An antibody Fv against ribosomal protein bS6

A binder to this site on the bacterial small ribosomal subunit protein bS6 has to meet several kinds of chemistry at once. Nonpolar side chains on beta strands lie beside backbone groups open to hydrogen bonding, and charged residues stand on those strands, a neighbouring helix and the chain's tail. The Fv variants below are each compared with the working design, the best one up to that point. All structures and binding effects are computed rather than measured.

Target sequence: MRKYETIFVAHPSLDEEAVKALIEKFKGVIENGNGTVDNVDFWGKRKLAYEIAKVNEGYYTLINFTANPELPKELDRVFGITDGIIRHIIVKEEQ

Starting design: VH: QVQLVQSGAEVKKPGASVKVSCKASGYTLDNTVIHWVRQAPGQGLEWMGYIIYGFGVTKYNEKFRGKATMTSDTSASTAYMELSSLRSDDTAVYYCARIRSYEPEMDYWGQGTTVTVSS VL: DIVMTQSPSTLSASVGDRVTITCKASQDIDDELAWYQQKPGKAPKLLISDASTLASGVPSRFSGSGSGTEFTLTISSLQPDDFATYFCQQDYKYPWTFGQGTKLEIK

The two are predicted to dock like this:
């Protein structure tokens, strides 16, 4: 089992209820893959210090989780096909 | 074909600063972490830290905290590292690298930027 | 910081030889160790990740093994192209650290 952190950005046009549903979806992906969600930090809507694809704000969420190395691959795939997710990153943490 | 292309060699005097660039070619840096690694002449490799491209989140090797400042500019597909208050022992080749922490089967490294600090 | 100690510092061998390079970590790092090859004037090239996973495009004569504190890189049949310096690197804990390197000289 290894520790990971993910940060993802949901489209600013979503309401907070929809964003929280997305957070529960991704927590479910982690848990269904036999991972453990260690921390969820919902930052709300934030302005970006930069602009990509004309998006300069979004809903930021940070999740710390512990999983086998194959789970981050599945989480990355699910982020990539989920409507409303405009950015994401998964980083291996200190163990 | 993925490439990281770094800025050219620099010669600096002690006390100056230098800003090294690292630009992606042939792909986007979205969803990546850019690491910086240095190699002094005839020496091994030293990890300096990383920046989460586009998010501005950084982690520094404590040895380089205050010496190095890492940034990114997503409109230019470029990551930067600035070294301040240069000393002769900052003379090294500085590499940027894309290392995916959960898929470590492939790395992309820049060609390196030689920074020479001499009086 | 986790200290990575490689041995030997220099290794001379002939084409066709089997060579083994050892890396020791100052604490348990599970299997979170990479091996890199570096030729003069070039950036490091990833060979092995997670102690034993062969990186994309790396010849199968390279293999890695070990866990905990002791790790090995093996080249099963040395080729002329394998002249280089080899580094181990742990990614278990920040700061990431490298071994001091092993220079492989082909005789």
């Amino acid at each position: 089992m290894r520790k990971y952190e993910t940060i993802f950005v949901a489209h600013p046009s979503l309401d907070e209820e929809a964003v929280k549903a997305l957070i529960e979806k991704f927590k479910g992906v982690i848990e269904n893959g036999n991972g453990t969600v260690d921390n969820v930090d919902f930052w709300g809507k934030r302005k970006l210090a930069y602009e990509i694809a004309k998006v300069n704000e979004g809903y930021y969420t940070l999740i710390n989780f512990t999983a086998n190395p194959e789970l981050p691959k599945e989480l990355d795939r699910v982020f990539g096909i989920t409507d409303g997710i405009i950015r994401h990153i998964i980083v291996k943490e200190e163990q | 074909q993925v490439q990281l292309v770094q800025s050219g060699a620099e010669v600096k005097k002690p006390g100056a600063s230098v800003k090294v660039s690292c630009k992606a070619s042939g792909y986007t840096l979205d969803n990546t972490v850019i690491h910086w690694v240095r190699q002094a002449p005839g020496q091994g490799l030293e990890w300096m830290g990383y920046i989460i491209y586009g998010f501005g989140v950084t982690k520094y090797n404590e040895k380089f905290r205050g010496k190095a400042t890492m940034t990114s500019d997503t409109s230019a597909s470029t990551a930067y590292m600035e070294l301040s208050s240069l000393r002769s022992d900052d003379t090294a080749v500085y590499y940027c690298a894309r290392i995916r922490s959960y898929e470590p089967e492939m790395d992309y490294w820049g060609q390196g930027t030689t920074v020479t600090v001499s009086s | 910081d986790i200290v990575m100690t490689q041995s030997p510092s220099t290794l001379s061998a002939s084409v066709g030889d089997r060579v083994t390079i050892t890396c020791k970590a100052s604490q348990d790092i599970d299997d979170e160790l990479a091996w890199y090859q570096q030729k003069p004037g070039k950036a490091p090239k990833l060979l092995i990740s997670d102690a034993s996973t062969l990186a994309s495009g790396v010849p199968s004569r390279f293999s890695g093994s070990g866990s905990g504190t002791e790790f090995t890189l093996t080249i099963s049949s040395l080729q002329p192209d394998d002249f280089a310096t080899y580094f181990c690197q742990q990614d278990y804990k920040y700061p990431w650290t490298f071994g001091q390197g092993t220079k492989l000289e082909i005789k």

Numbering is sequential along each chain. At the start, heavy-chain V33, I52 and F55 gather around target I89, with F55 also reaching target I7, V9, Y60 and R87. Light-chain D31, E32, D50 and D91 face the positive charges of target R2 and K92.

The first step is light-chain Y94K, in CDR-L3, and modelling suggests far better binding to the target. The tyrosine hydrogen-bonds to the backbone of target K92 and rests against target E94. Lysine gives up that bond but stays against E94, adds a backbone hydrogen bond to it and forms a salt bridge with target E93. A positive charge plausibly suits this acidic tail, although heavy-chain K59 loses its own bridge to E94 and heavy-chain N31 leaves target H88. The swap is carried forward.

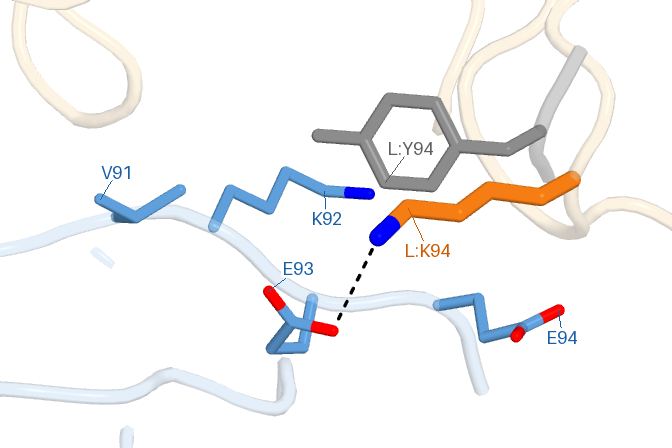
Light-chain Y94K beside target V91, K92, E93 and E94, with the old side chain gray, the new one orange and target residues blue. These views use one predicted model apiece and draw its polar contacts as dashes; the description keeps to bonds found in a majority of the models.

For heavy-chain Y50Q, in CDR-H2, the takeaway is that predicted binding deteriorates sharply. In the working design this tyrosine hydrogen-bonds to target E93, whereas glutamine finds no lasting partner. Light-chain K94 also loses its salt bridge and backbone hydrogen bond, while heavy-chain K59 regains its bridge to target E94. The tyrosine may help position the tail, and it stays.

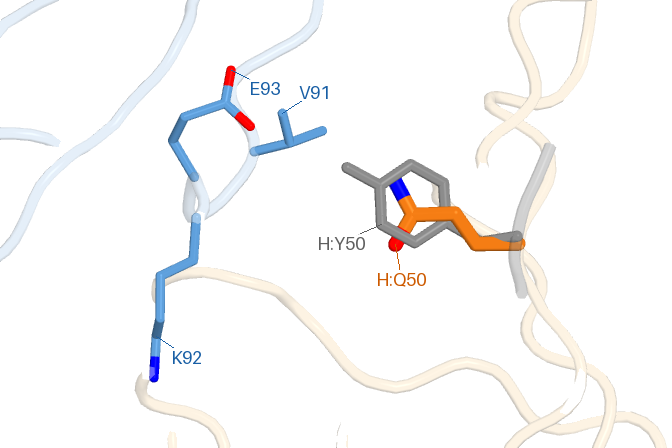
Heavy-chain Y50Q beside target V91, K92 and E93.

Once light-chain E32R is made in CDR-L1, the modelled interaction is undermined. Glutamate pairs with both target R2 and K92, while arginine instead hydrogen-bonds to target Q95 and the E93 backbone. Target K92 gains a bridge to light-chain D50 but loses its bonds to light-chain D91. A positive charge probably sits poorly between two others, and the glutamate is kept.

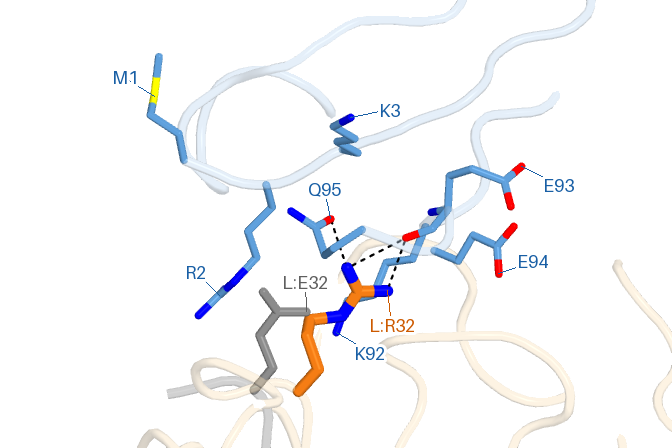
Light-chain E32R among target R2, K92, E93 and Q95.

Evaluating heavy-chain Y102G, in CDR-H3, suggests better computed binding. The tyrosine lies across target P72, K73, D76 and I90 and hydrogen-bonds to D76. Glycine replaces all this with a backbone-to-backbone hydrogen bond to I90. Around it, heavy-chain S101 now bonds to target D76, heavy-chain E103 pairs with target K73 and heavy-chain N31 bonds to the backbone of target H88, though light-chain E32 loses its bridge to target R2. Removing the ring seems to let the loop settle against the strand. The glycine joins the working design.

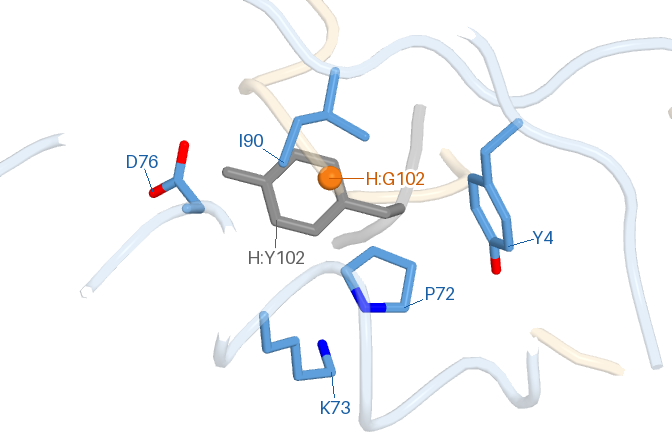
Heavy-chain Y102G with target Y4, P72, K73, D76 and I90.

With heavy-chain G102F, the prediction is that binding deteriorates greatly. Phenylalanine covers the same target residues as the earlier tyrosine and even keeps the backbone bond to target I90. Yet the bonds just gained by heavy-chain N31, S101 and E103 all disappear. Both rings thus appear to make their own contacts at their neighbours' expense, and glycine remains.

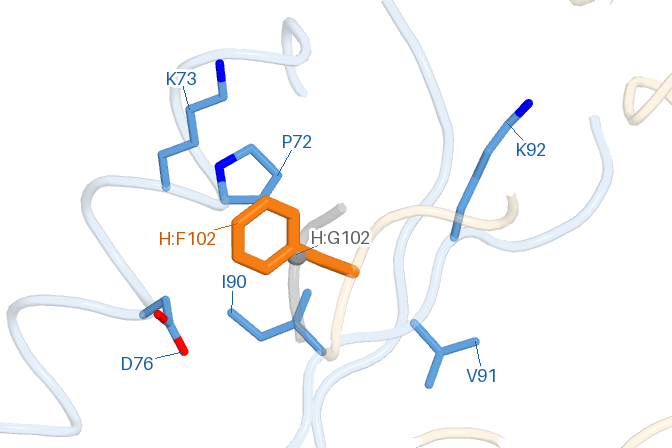
Heavy-chain G102F with target P72, K73, D76 and I90.

Once heavy-chain E103Y and light-chain K94Y are made together, the predicted interaction is strengthened. Heavy-chain Y103 leans on target K73 in place of the salt bridge, as a ring can along a lysine's hydrocarbon stem. The restored light-chain Y94 recovers its bond to the backbone of target K92 and keeps the contacts with target E94, while target E93 loses its bonds to this position and to heavy-chain Y50. Neither swap is tested alone in this setting, so the gain belongs to the pair, and both are carried forward.

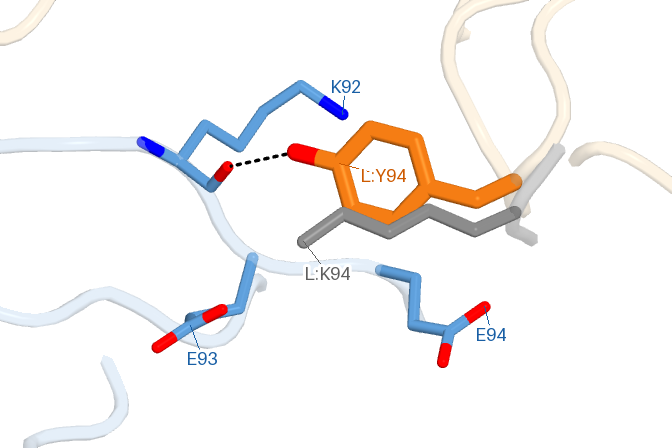
Light-chain K94Y beside target K92, E93 and E94.

Modelling heavy-chain P104A, in CDR-H3, suggests essentially unchanged binding. Alanine touches target K92 as proline does, so a compact side chain may be enough here. Elsewhere, target R87 exchanges a hydrogen bond with heavy-chain G54 for a salt bridge with heavy-chain D30. The working design keeps proline.

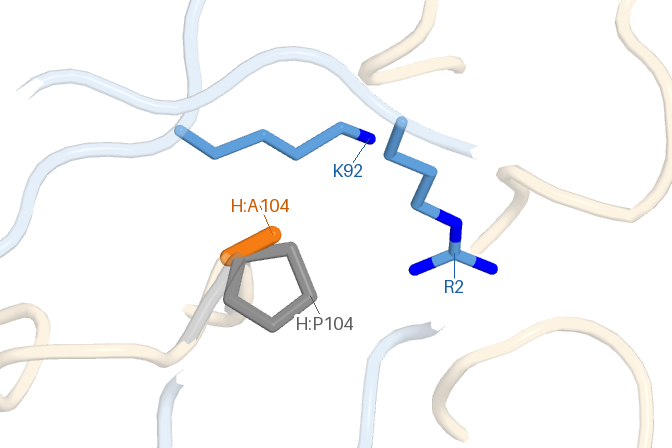
Heavy-chain P104A near target R2 and K92.

The takeaway for heavy-chain P104I is that computed binding falls steeply. Where proline sits against target K92, the isoleucine variant cannot be placed reliably on the target, so it has no contacts to compare. Crowding by the branched side chain is only a possible cause. The swap is dropped.

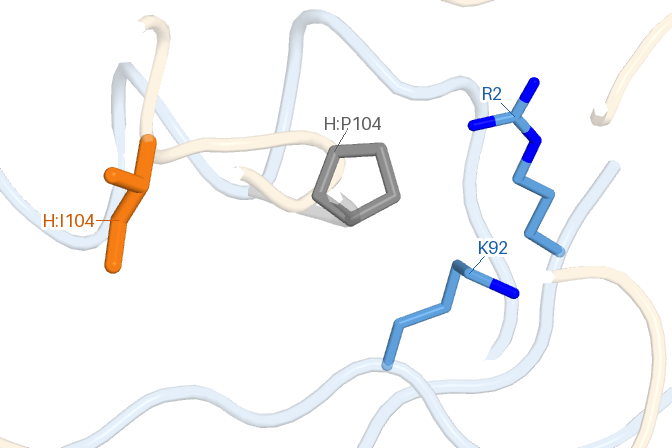
Heavy-chain P104I, laid onto the earlier design's pose, near target R2 and K92.

Once heavy-chain P104Y is made, the modelled interaction is severely undermined. Tyrosine keeps the contact with target K92 and reaches target R2 with a hydrogen bond, but light-chain D91 no longer rests against K92, nor light-chain E32 against target Q95. Together with alanine and isoleucine, this suggests that the position has little room to spare. Proline stays.

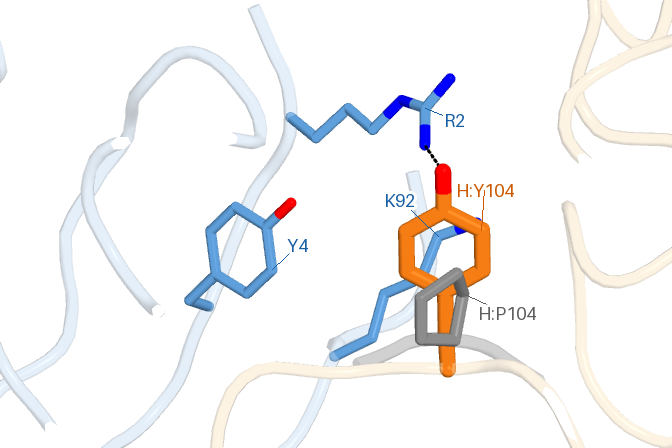
Heavy-chain P104Y near target R2, Y4 and K92.

Calculation for heavy-chain S101R, also in CDR-H3, suggests far poorer binding. The serine links helix and strand by hydrogen-bonding to target D76 and the backbone of target I90. Arginine could in principle pair with the aspartate, but no dependable arrangement of the complex emerges. It may be too long for the space, and serine is retained.

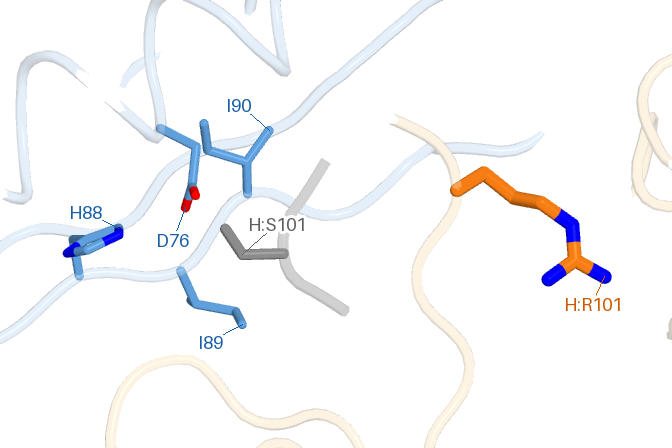
Heavy-chain S101R, laid onto the earlier design's pose, with target D76, H88, I89 and I90.

For heavy-chain N31G, in CDR-H1, predicted binding holds about steady. Asparagine lies against target H88 and hydrogen-bonds to it, while glycine only grazes target H88 and I89. The contacts do not explain why this loss costs so little. The working design is unchanged.

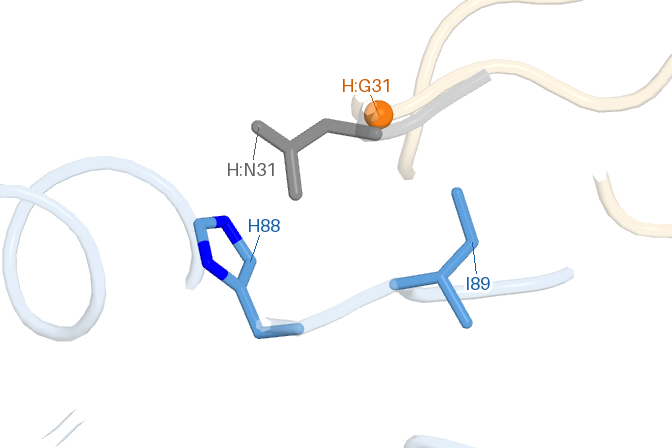
Heavy-chain N31G beside target H88 and I89.

Once light-chain Y92M is made in CDR-L3, the computed interaction is roughly preserved. Both residues lie against target Q95 and share a backbone-to-backbone hydrogen bond with it, so the aromatic ring appears dispensable. With no clear gain, tyrosine stays.

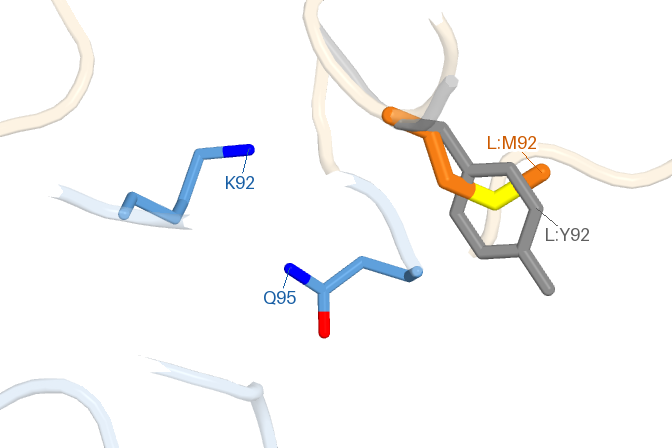
Light-chain Y92M beside target K92 and Q95.

Modelling heavy-chain G56D together with light-chain D91Y suggests little change in binding. Heavy-chain position 56, in CDR-H2, has no persistent target contact in either form. Light-chain Y91, in CDR-L3, keeps the backbone hydrogen bond to target K92 but loses the aspartate's salt bridge and packing there. This step cannot show whether each swap is harmless or one offsets the other, and neither is adopted.

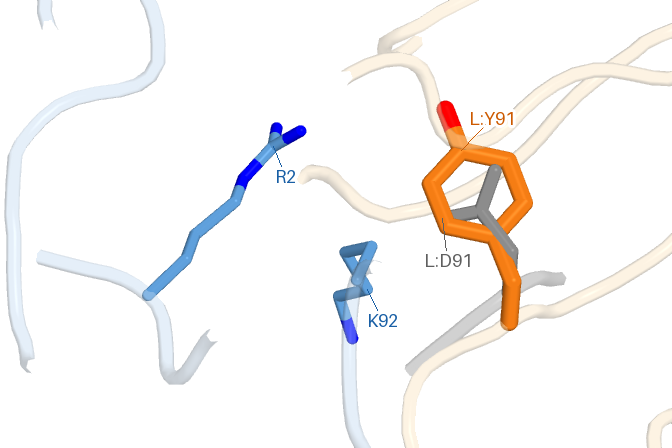
Light-chain D91Y near target R2 and K92.

The takeaway for light-chain Y92L is that predicted binding deteriorates. Leucine makes the same backbone bond and packing contact with target Q95 as tyrosine and methionine, so the contacts leave the difference unexplained. Its branched shape may fit less easily. The swap is set aside.

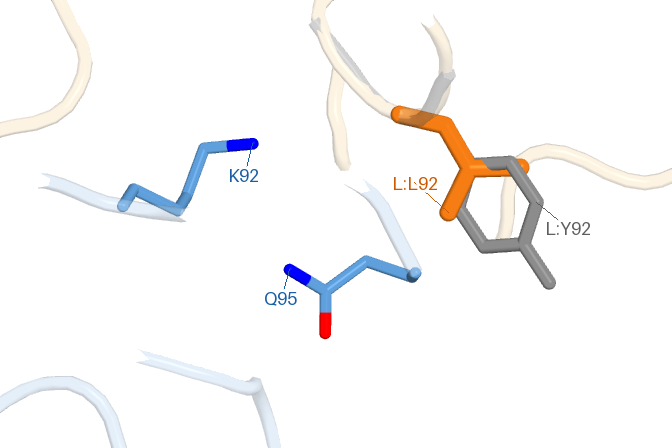
Light-chain Y92L beside target K92 and Q95.

Once light-chain D91E is made, the interaction is expected to weaken. Glutamate preserves the charge and the backbone hydrogen bond to target K92, yet loses the salt bridge and packing, and light-chain E32 parts from target Q95. The extra methylene may misplace the carboxylate. Because tyrosine loses the same K92 contacts in a paired step with no clear penalty, the bridge may not be the whole explanation. Aspartate is kept.

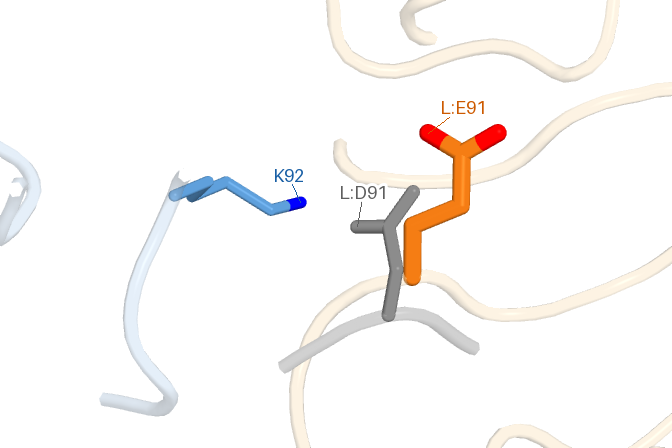
Light-chain D91E beside target K92.

Modelling light-chain D31Y, in CDR-L1, suggests poorer binding. Aspartate forms a salt bridge with target R2, while tyrosine merely lies against it. A neutral ring seems an inadequate substitute for the opposite charge, and the swap is not adopted.

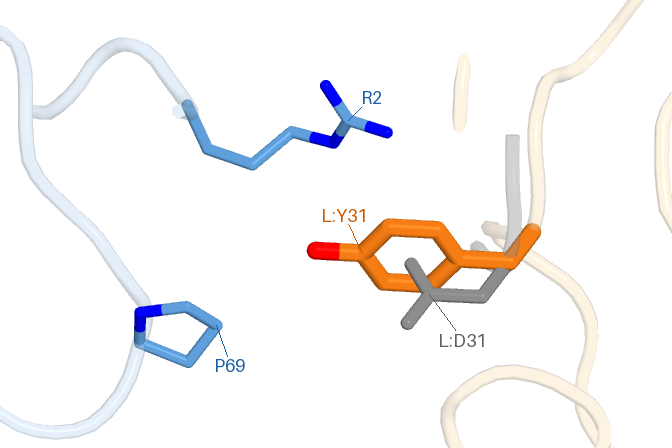
Light-chain D31Y near target R2 and P69.

The best design of the series is the one reached at the sixth step, and it is predicted to bind far better than the start, with a confidently modelled interface. Since light-chain position 94 returns to tyrosine, it differs from the start only by heavy-chain Y102G and E103Y.

Final design: VH: QVQLVQSGAEVKKPGASVKVSCKASGYTLDNTVIHWVRQAPGQGLEWMGYIIYGFGVTKYNEKFRGKATMTSDTSASTAYMELSSLRSDDTAVYYCARIRSGYPEMDYWGQGTTVTVSS VL: DIVMTQSPSTLSASVGDRVTITCKASQDIDDELAWYQQKPGKAPKLLISDASTLASGVPSRFSGSGSGTEFTLTISSLQPDDFATYFCQQDYKYPWTFGQGTKLEIK

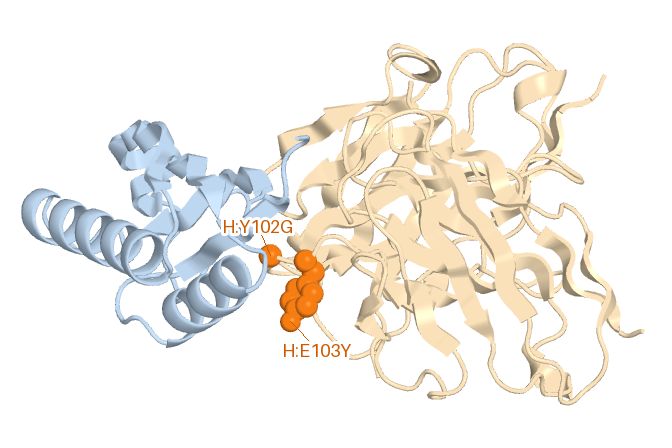
The whole final complex, with the target pale blue, the binder pale orange and the side chains that differ from the start as orange spheres.

The predictions favor a heavy-chain CDR-H3 that lies close along the target's strand: serine at 101 for target D76 and I90, glycine at 102 for backbone pairing with I90, and proline or alanine at 104 against target K92. Heavy-chain Y103 against target K73 is favored in combination with light-chain Y94, while lysine at that light-chain position is favored in the starting context, apparently supported by heavy-chain Y50. Heavy-chain V33, I52 and F55 cover the nonpolar patch around target I89 in both the starting and final designs, though no swap tests them.

On the light chain, the predictions favor acids at 31 and 32 facing target R2 and K92, aspartate over glutamate at 91, and tyrosine or methionine over leucine at 92. They argue against a positive charge at light-chain 32, an aromatic ring at heavy-chain 102 and bulky side chains at heavy-chain 101 or 104, even where the larger residue touches more of the target.